# Designing a minibinder for a Haladaptatus flagella cluster protein

Target, a flagella cluster protein from unclassified Haladaptatus: MTEGFDEHAIRHRLKLKKDAGHSSLFENRDSVACSVCGEPFSEVFVTEERGHSFQPTGSMRFCILRDDDRTCMFTHE

Starting binder: RRWEIIFDFDDAAPVLADVRVEADGNTLTFTFTFEDGTTKELVVARSDDDPDDALRVRVTLDSGDVRRVRIEN

All structures and binding effects here are computed, not measured.

## Step 1

Would A13P likely compromise the binder's hold on the target?

Result: Unlikely; the predicted hold stays about the same, and the starting design remains the baseline. Neither alanine nor proline at this loop position makes steady contact with the target.

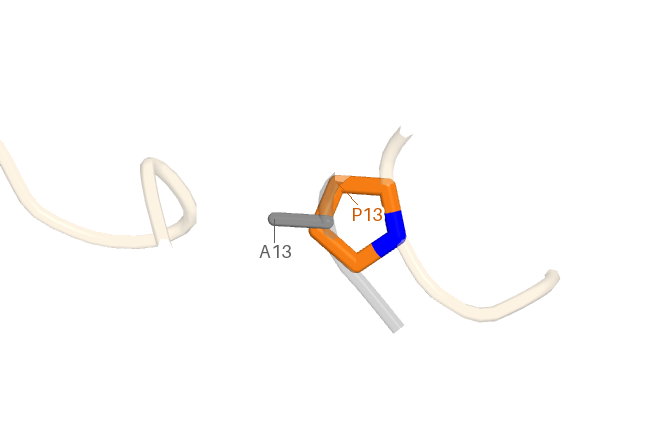
A13P, with no target residue close enough to draw; close-ups show old side chains in gray, new ones in orange and target residues in blue. The close-ups each come from a single predicted structure, whose polar contacts are dashed; only those that persist from model to model count as bonds in the text.

## Step 2

Suppose A23Q were introduced. What would happen to binding?

Result: It would probably weaken, so the baseline stands. Like alanine, Gln23 in strand 2 bonds to the backbone of target Arg50 and touches Arg66. It adds packing against Arg50 and a hydrogen bond to Thr71, but binder Arg46 now lies near the like-charged target Arg66. Crowding or repulsion may outweigh the gains.

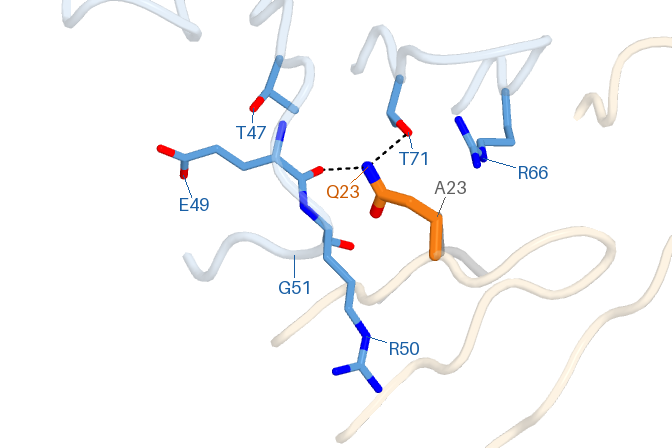
A23Q with target Arg50, Arg66 and Thr71.

## Step 3

Is the variant with A23L and L28V a poorer binder than the baseline?

Result: Yes, it is predicted to be far poorer and is dropped. Leu23 keeps alanine's contacts and reaches target Thr71, while in strand 3 the shorter Val28 loses leucine's contact with target Ile64. Extra bulk at 23, lost hydrophobic packing at 28, or both could be responsible.

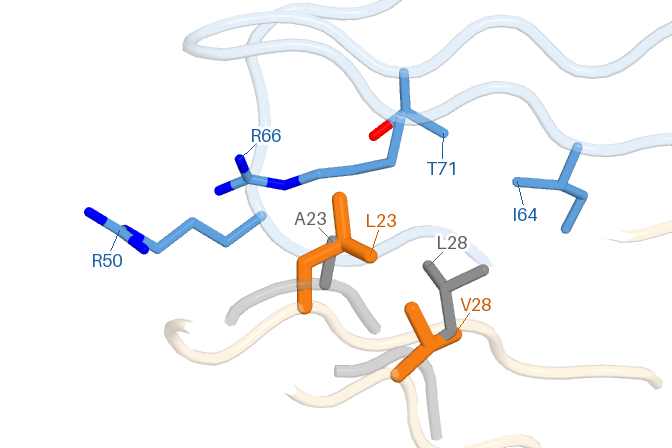
A23L and L28V with target Arg50, Ile64, Arg66 and Thr71.

## Step 4

Is it true that R56H would leave binding unaffected?

Result: Yes, predicted binding is essentially unaffected, and the baseline stays. Arg56 in strand 5 hydrogen-bonds to the backbone of target Glu3 and rests against Val36 and Leu65; histidine makes no steady contact. The pose shifts, and binder Arg2 takes over that packing, perhaps compensating.

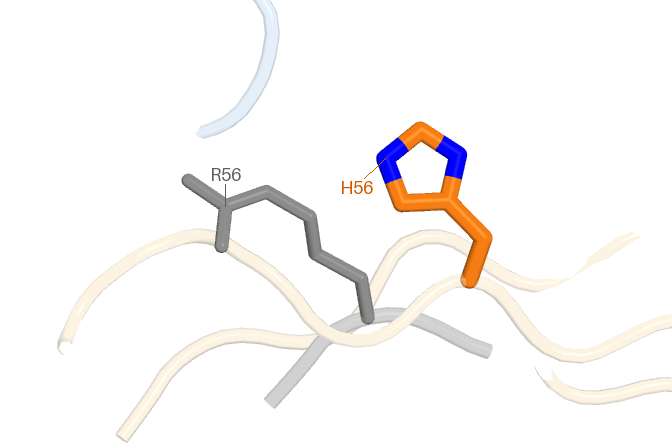
R56H, with the old binder laid onto the new pose and no target residue close enough to draw.

## Step 5

With V19T and S47D together, in which direction does binding change, if at all?

Result: Downward: predicted binding deteriorates, and neither replacement is kept. Thr19 in strand 2 retains valine's backbone bond and packing with target Phe54 but loses Pro56. Loop position 47 makes no steady contact either way. A hydroxyl may suit this nonpolar patch poorly, though its effect is not isolated.

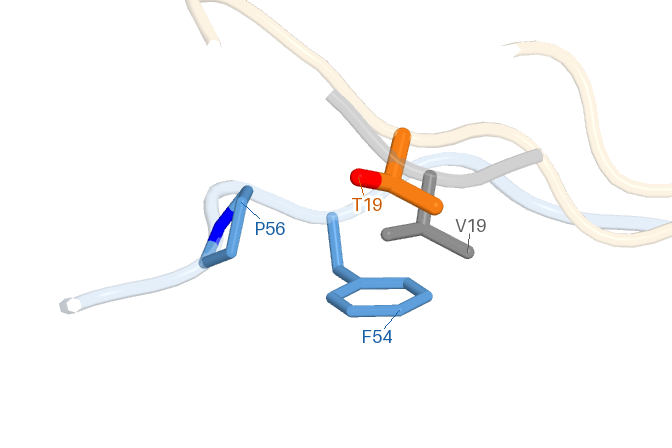
V19T with target Phe54 and Pro56.

## Step 6

Do V15D and D53E improve complementarity with the target?

Result: Yes, predicted binding improves, and this variant becomes the baseline. Both positions lie in loops. Residue 15 has no steady contact before or after, and residue 53 goes from grazing target Thr2 to grazing Glu3. These contacts do not explain the gain, and neither replacement can be credited alone.

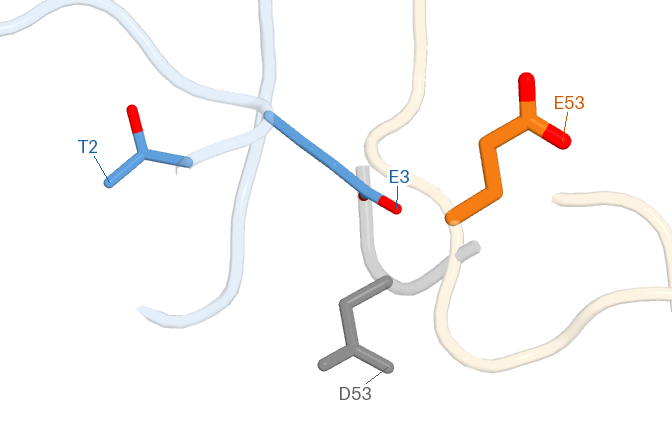
D53E with target Thr2 and Glu3.

## Step 7

Would L61I likely compromise the binder's hold?

Result: Unlikely; the hold would probably tighten, making this the new baseline. Ile61 in strand 5 keeps the backbone bond to target Met60 and packing with Phe62, but gives up leucine's side-chain contacts with Pro56 and Met60. Binder Ser63 settles against target Gly58, and binder Arg58 no longer sits close to target Arg61. Reduced repulsion and isoleucine's preference for strands may both help.

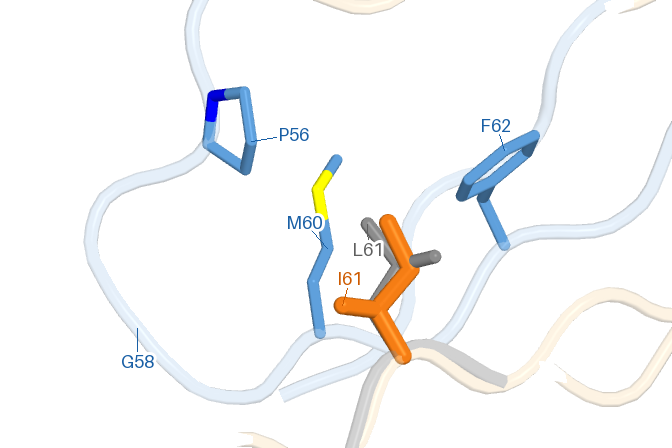
L61I with target Pro56, Gly58, Met60 and Phe62.

## Step 8

Suppose L55I were introduced. What would happen to binding?

Result: It would likely improve, and Ile55 joins the baseline. Both residues make the same backbone hydrogen bond to target Arg66, so no new contact explains the gain. Isoleucine, branched at its beta carbon, may steady this end of strand 5.

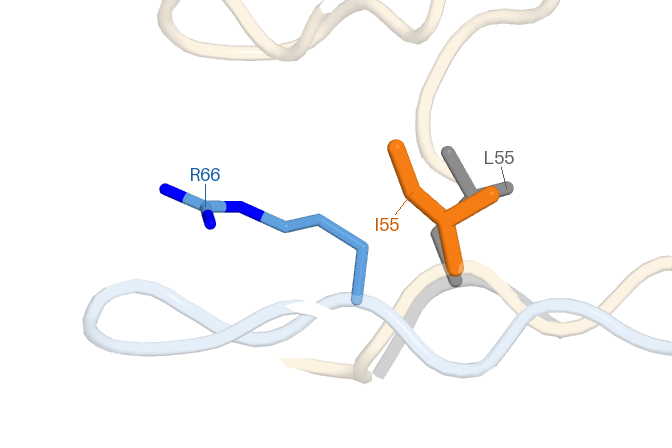
L55I with target Arg66.

## Step 9

Is the V19N variant a poorer binder than the baseline?

Result: Yes, far poorer by prediction, so Val19 stays. Asparagine keeps the contacts with target Phe54 but, like threonine, loses Pro56. Binder Leu16 also loses Pro56, and packing around target His52 and Ile64 rearranges. This suggests that the Phe54 and Pro56 patch needs a nonpolar partner.

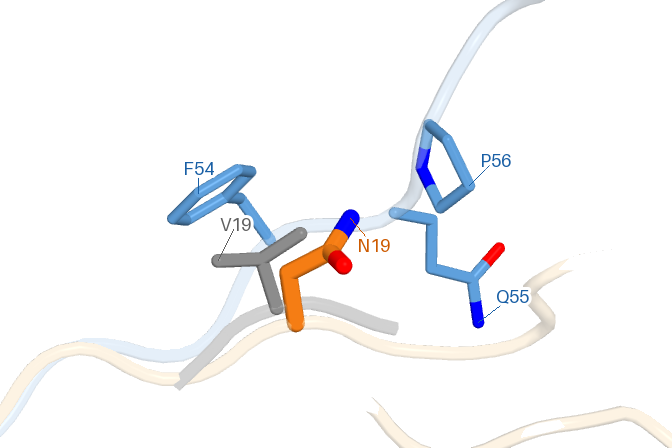
V19N with target Phe54, Gln55 and Pro56.

## Step 10

Is it true that R20L with S63Y would leave binding unaffected?

Result: No, predicted binding drops sharply, and both are discarded. Leu20 in strand 2 touches target Ser53 but cannot form arginine's hydrogen bond to it. Tyr63 loses the small loop serine's bonds to target Gly58 and Ser59. The pose shifts, separating binder Ile55 from target Arg66. Either replacement could be the cause.

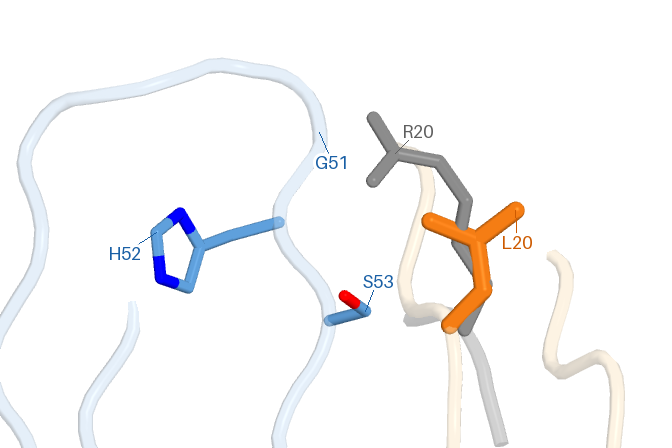
R20L with target Gly51, His52 and Ser53.

## Step 11

For R58K, in which direction does binding change, if at all?

Result: No clear change is predicted, and the baseline keeps Arg58. Lysine preserves the positive charge and this strand 5 position's contact with target Cys63. It also reaches Cys37, apparently to little effect.

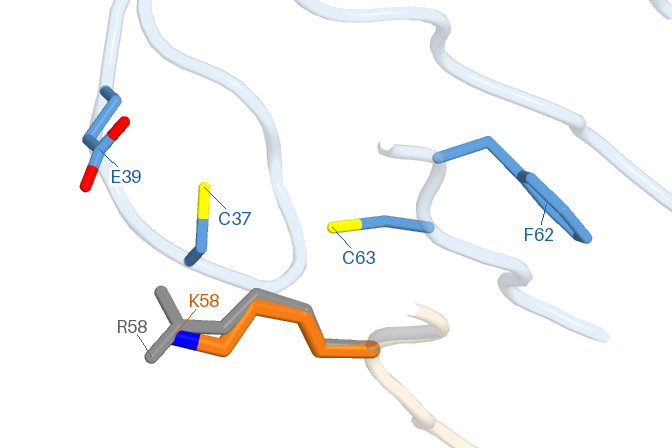
R58K with target Cys37, Glu39, Phe62 and Cys63.

## Step 12

Do L28N and V59I improve complementarity with the target?

Result: No, predicted binding worsens greatly, and the baseline stands. Asn28 trades leucine's packing against target Ile64 and Arg66 for a hydrogen bond to Arg66. Ile59 in strand 5 keeps valine's contacts with target Phe62, while binder Val19 loses its packing against target Phe54 and Pro56. Uncovering Ile64 is a plausible cost, as in step 3, but neither step isolates it.

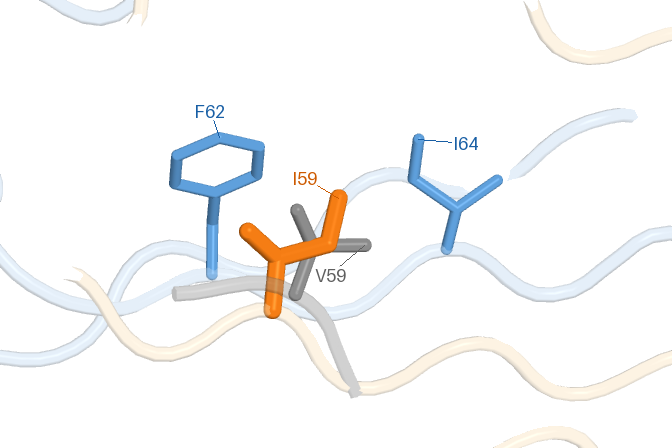
V59I with target Phe62 and Ile64.

## Step 13

Would A17L likely compromise the binder's hold?

Result: Yes, likely severely, so it is not adopted. Ala17 in strand 2 only grazes target Gln55 and Pro56, and leucine adds merely a brush with Phe54. Elsewhere, binder Val57 loses its packing with target Ile64, and binder Ser63 switches a hydrogen bond from target Gly58 to Ser59. The added bulk may disturb how the binder sits.

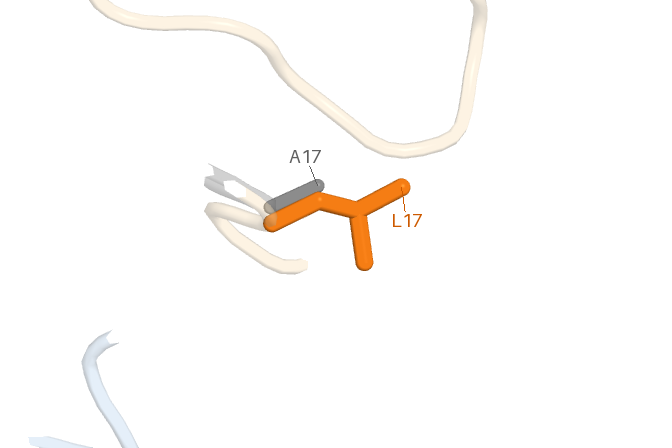
A17L, with no target residue close enough to draw.

## Step 14

Suppose R56V were introduced. What would happen to binding?

Result: It would probably weaken, so Arg56 remains. Valine touches target Val36 and Leu65 just as arginine does, leaving the decline unexplained by these contacts. Histidine was tolerated here, but in an earlier baseline and with a shifted pose.

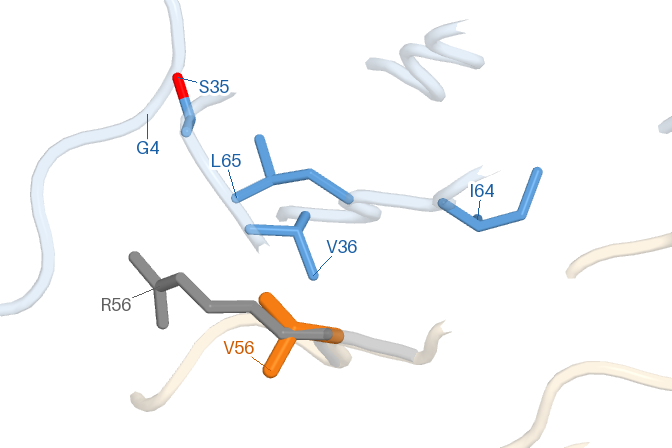
R56V with target Val36, Ile64 and Leu65.

## Step 15

Is the I55V variant a poorer binder than the baseline?

Result: Yes, it is predicted to be poorer, and Ile55 stays. The backbone bond to target Arg66 is unchanged. Valine is also beta-branched, so isoleucine's advantage over both valine and leucine may come from size and shape together.

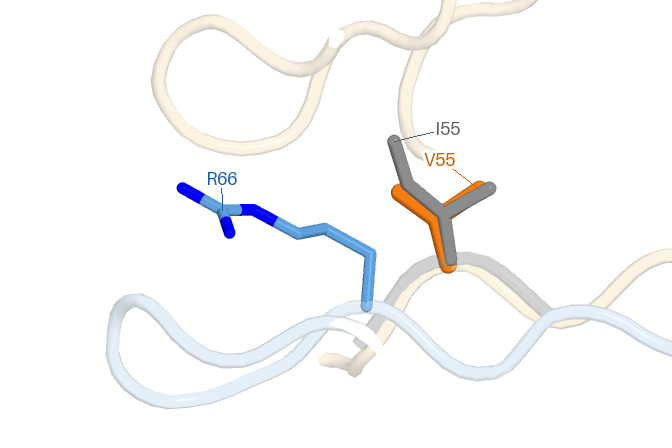
I55V with target Arg66.

## Step 16

Is it true that A17E would leave binding unaffected?

Result: No, predicted binding falls steeply, and Ala17 is retained. Glutamate only skims target Gln55, and neighboring binder Asp18 loses its hydrogen bond to that residue. Since nonpolar and charged replacements both fare badly, this position probably needs a small side chain.

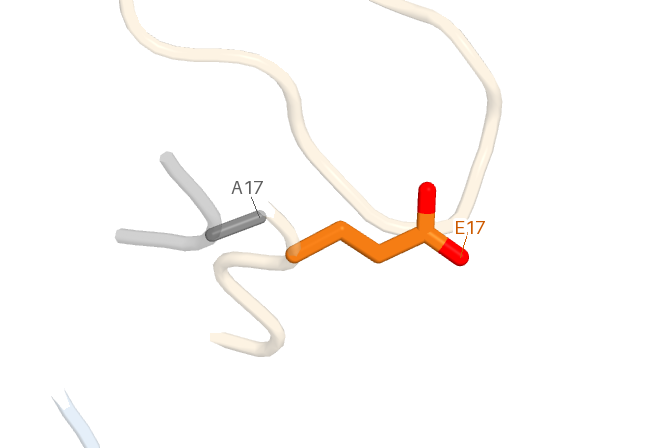
A17E, with no target residue close enough to draw.

## Step 17

For R46W, in which direction does binding change, if at all?

Result: Steeply downward in the prediction, so the baseline holds. Loop residue Arg46 lies at the fringe of target Arg66, Asp67 and Asp68; tryptophan makes no steady contact. The pose shifts, costing binder Arg20 its bond to target Ser53 and binder Leu28 its contact with target Ile64. Arginine's charge may help position the binder near the aspartates.

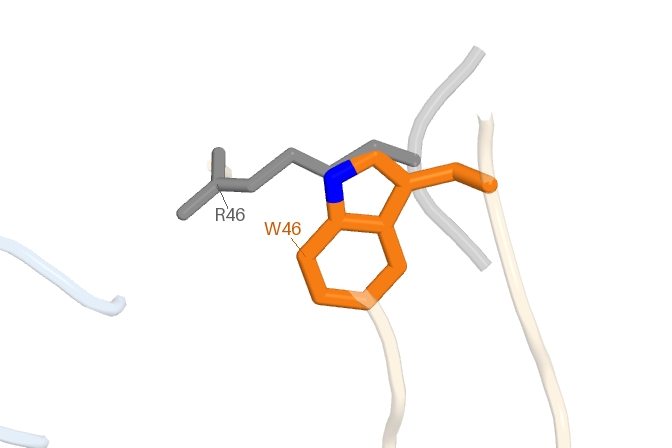
R46W, with the old binder laid onto the new pose and no target residue close enough to draw.

## Step 18

Do D24E and R46V improve complementarity with the target?

Result: No, predicted binding is far worse, and neither is kept. Glu24 in strand 2 preserves aspartate's salt bridge to target Arg50 and adds one to Arg66. Val46 has no steady contact, and the pose shifts, breaking binder Ile55's backbone bond to target Arg66. Step 17 suggests that losing Arg46 could suffice, leaving the effect of D24E unknown.

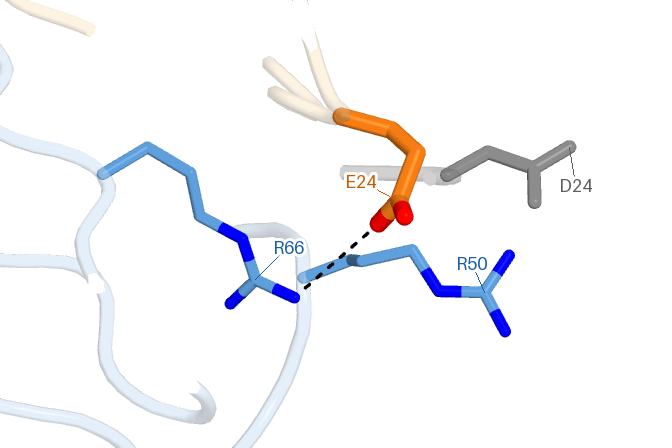
D24E with target Arg50 and Arg66.

## What this target wants from a binder

The best design carries V15D, D53E, L55I and L61I, and is predicted to bind far better than the start, with a confidently modelled interface.

Final binder: RRWEIIFDFDDAAPDLADVRVEADGNTLTFTFTFEDGTTKELVVARSDDDPDEAIRVRVTIDSGDVRRVRIEN

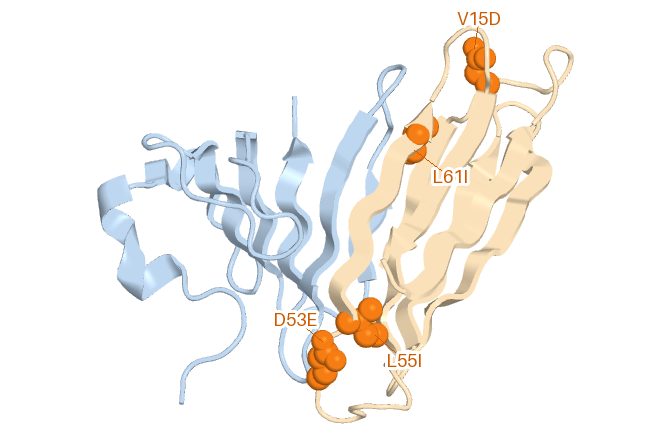
The final complex, with the target pale blue, the binder pale orange and the changed side chains as orange spheres.

The predictions favor backbone pairing along two target strands. Binder residues 19, 21 and 23 bond to target Phe54, His52 and Arg50, while binder residues 55, 57, 59 and 61 bond to target Arg66, Ile64, Phe62 and Met60.

Between these strands, they favor nonpolar binder side chains: Val19 against target Phe54 and Pro56, Leu28 and Phe30 against target Ile64, and Val59 and Ile61 against target Phe62. Isoleucine is preferred at binder positions 55 and 61, alanine at 17 and 23, and arginine at 46, while 58 accepts arginine or lysine. The best design also keeps polar links from binder Asp18, Arg20, Asp24 and Ser63 to target Gln55, Ser53, Arg50 and Gly58, respectively.

The predictions argue against bulk at binder positions 17 and 23, polarity at 19, valine at 55 or 56, and removal of Arg46. Less certainly, they disfavor shortening Leu28 or making it polar. An added hydrogen bond or salt bridge does not by itself ensure better predicted binding.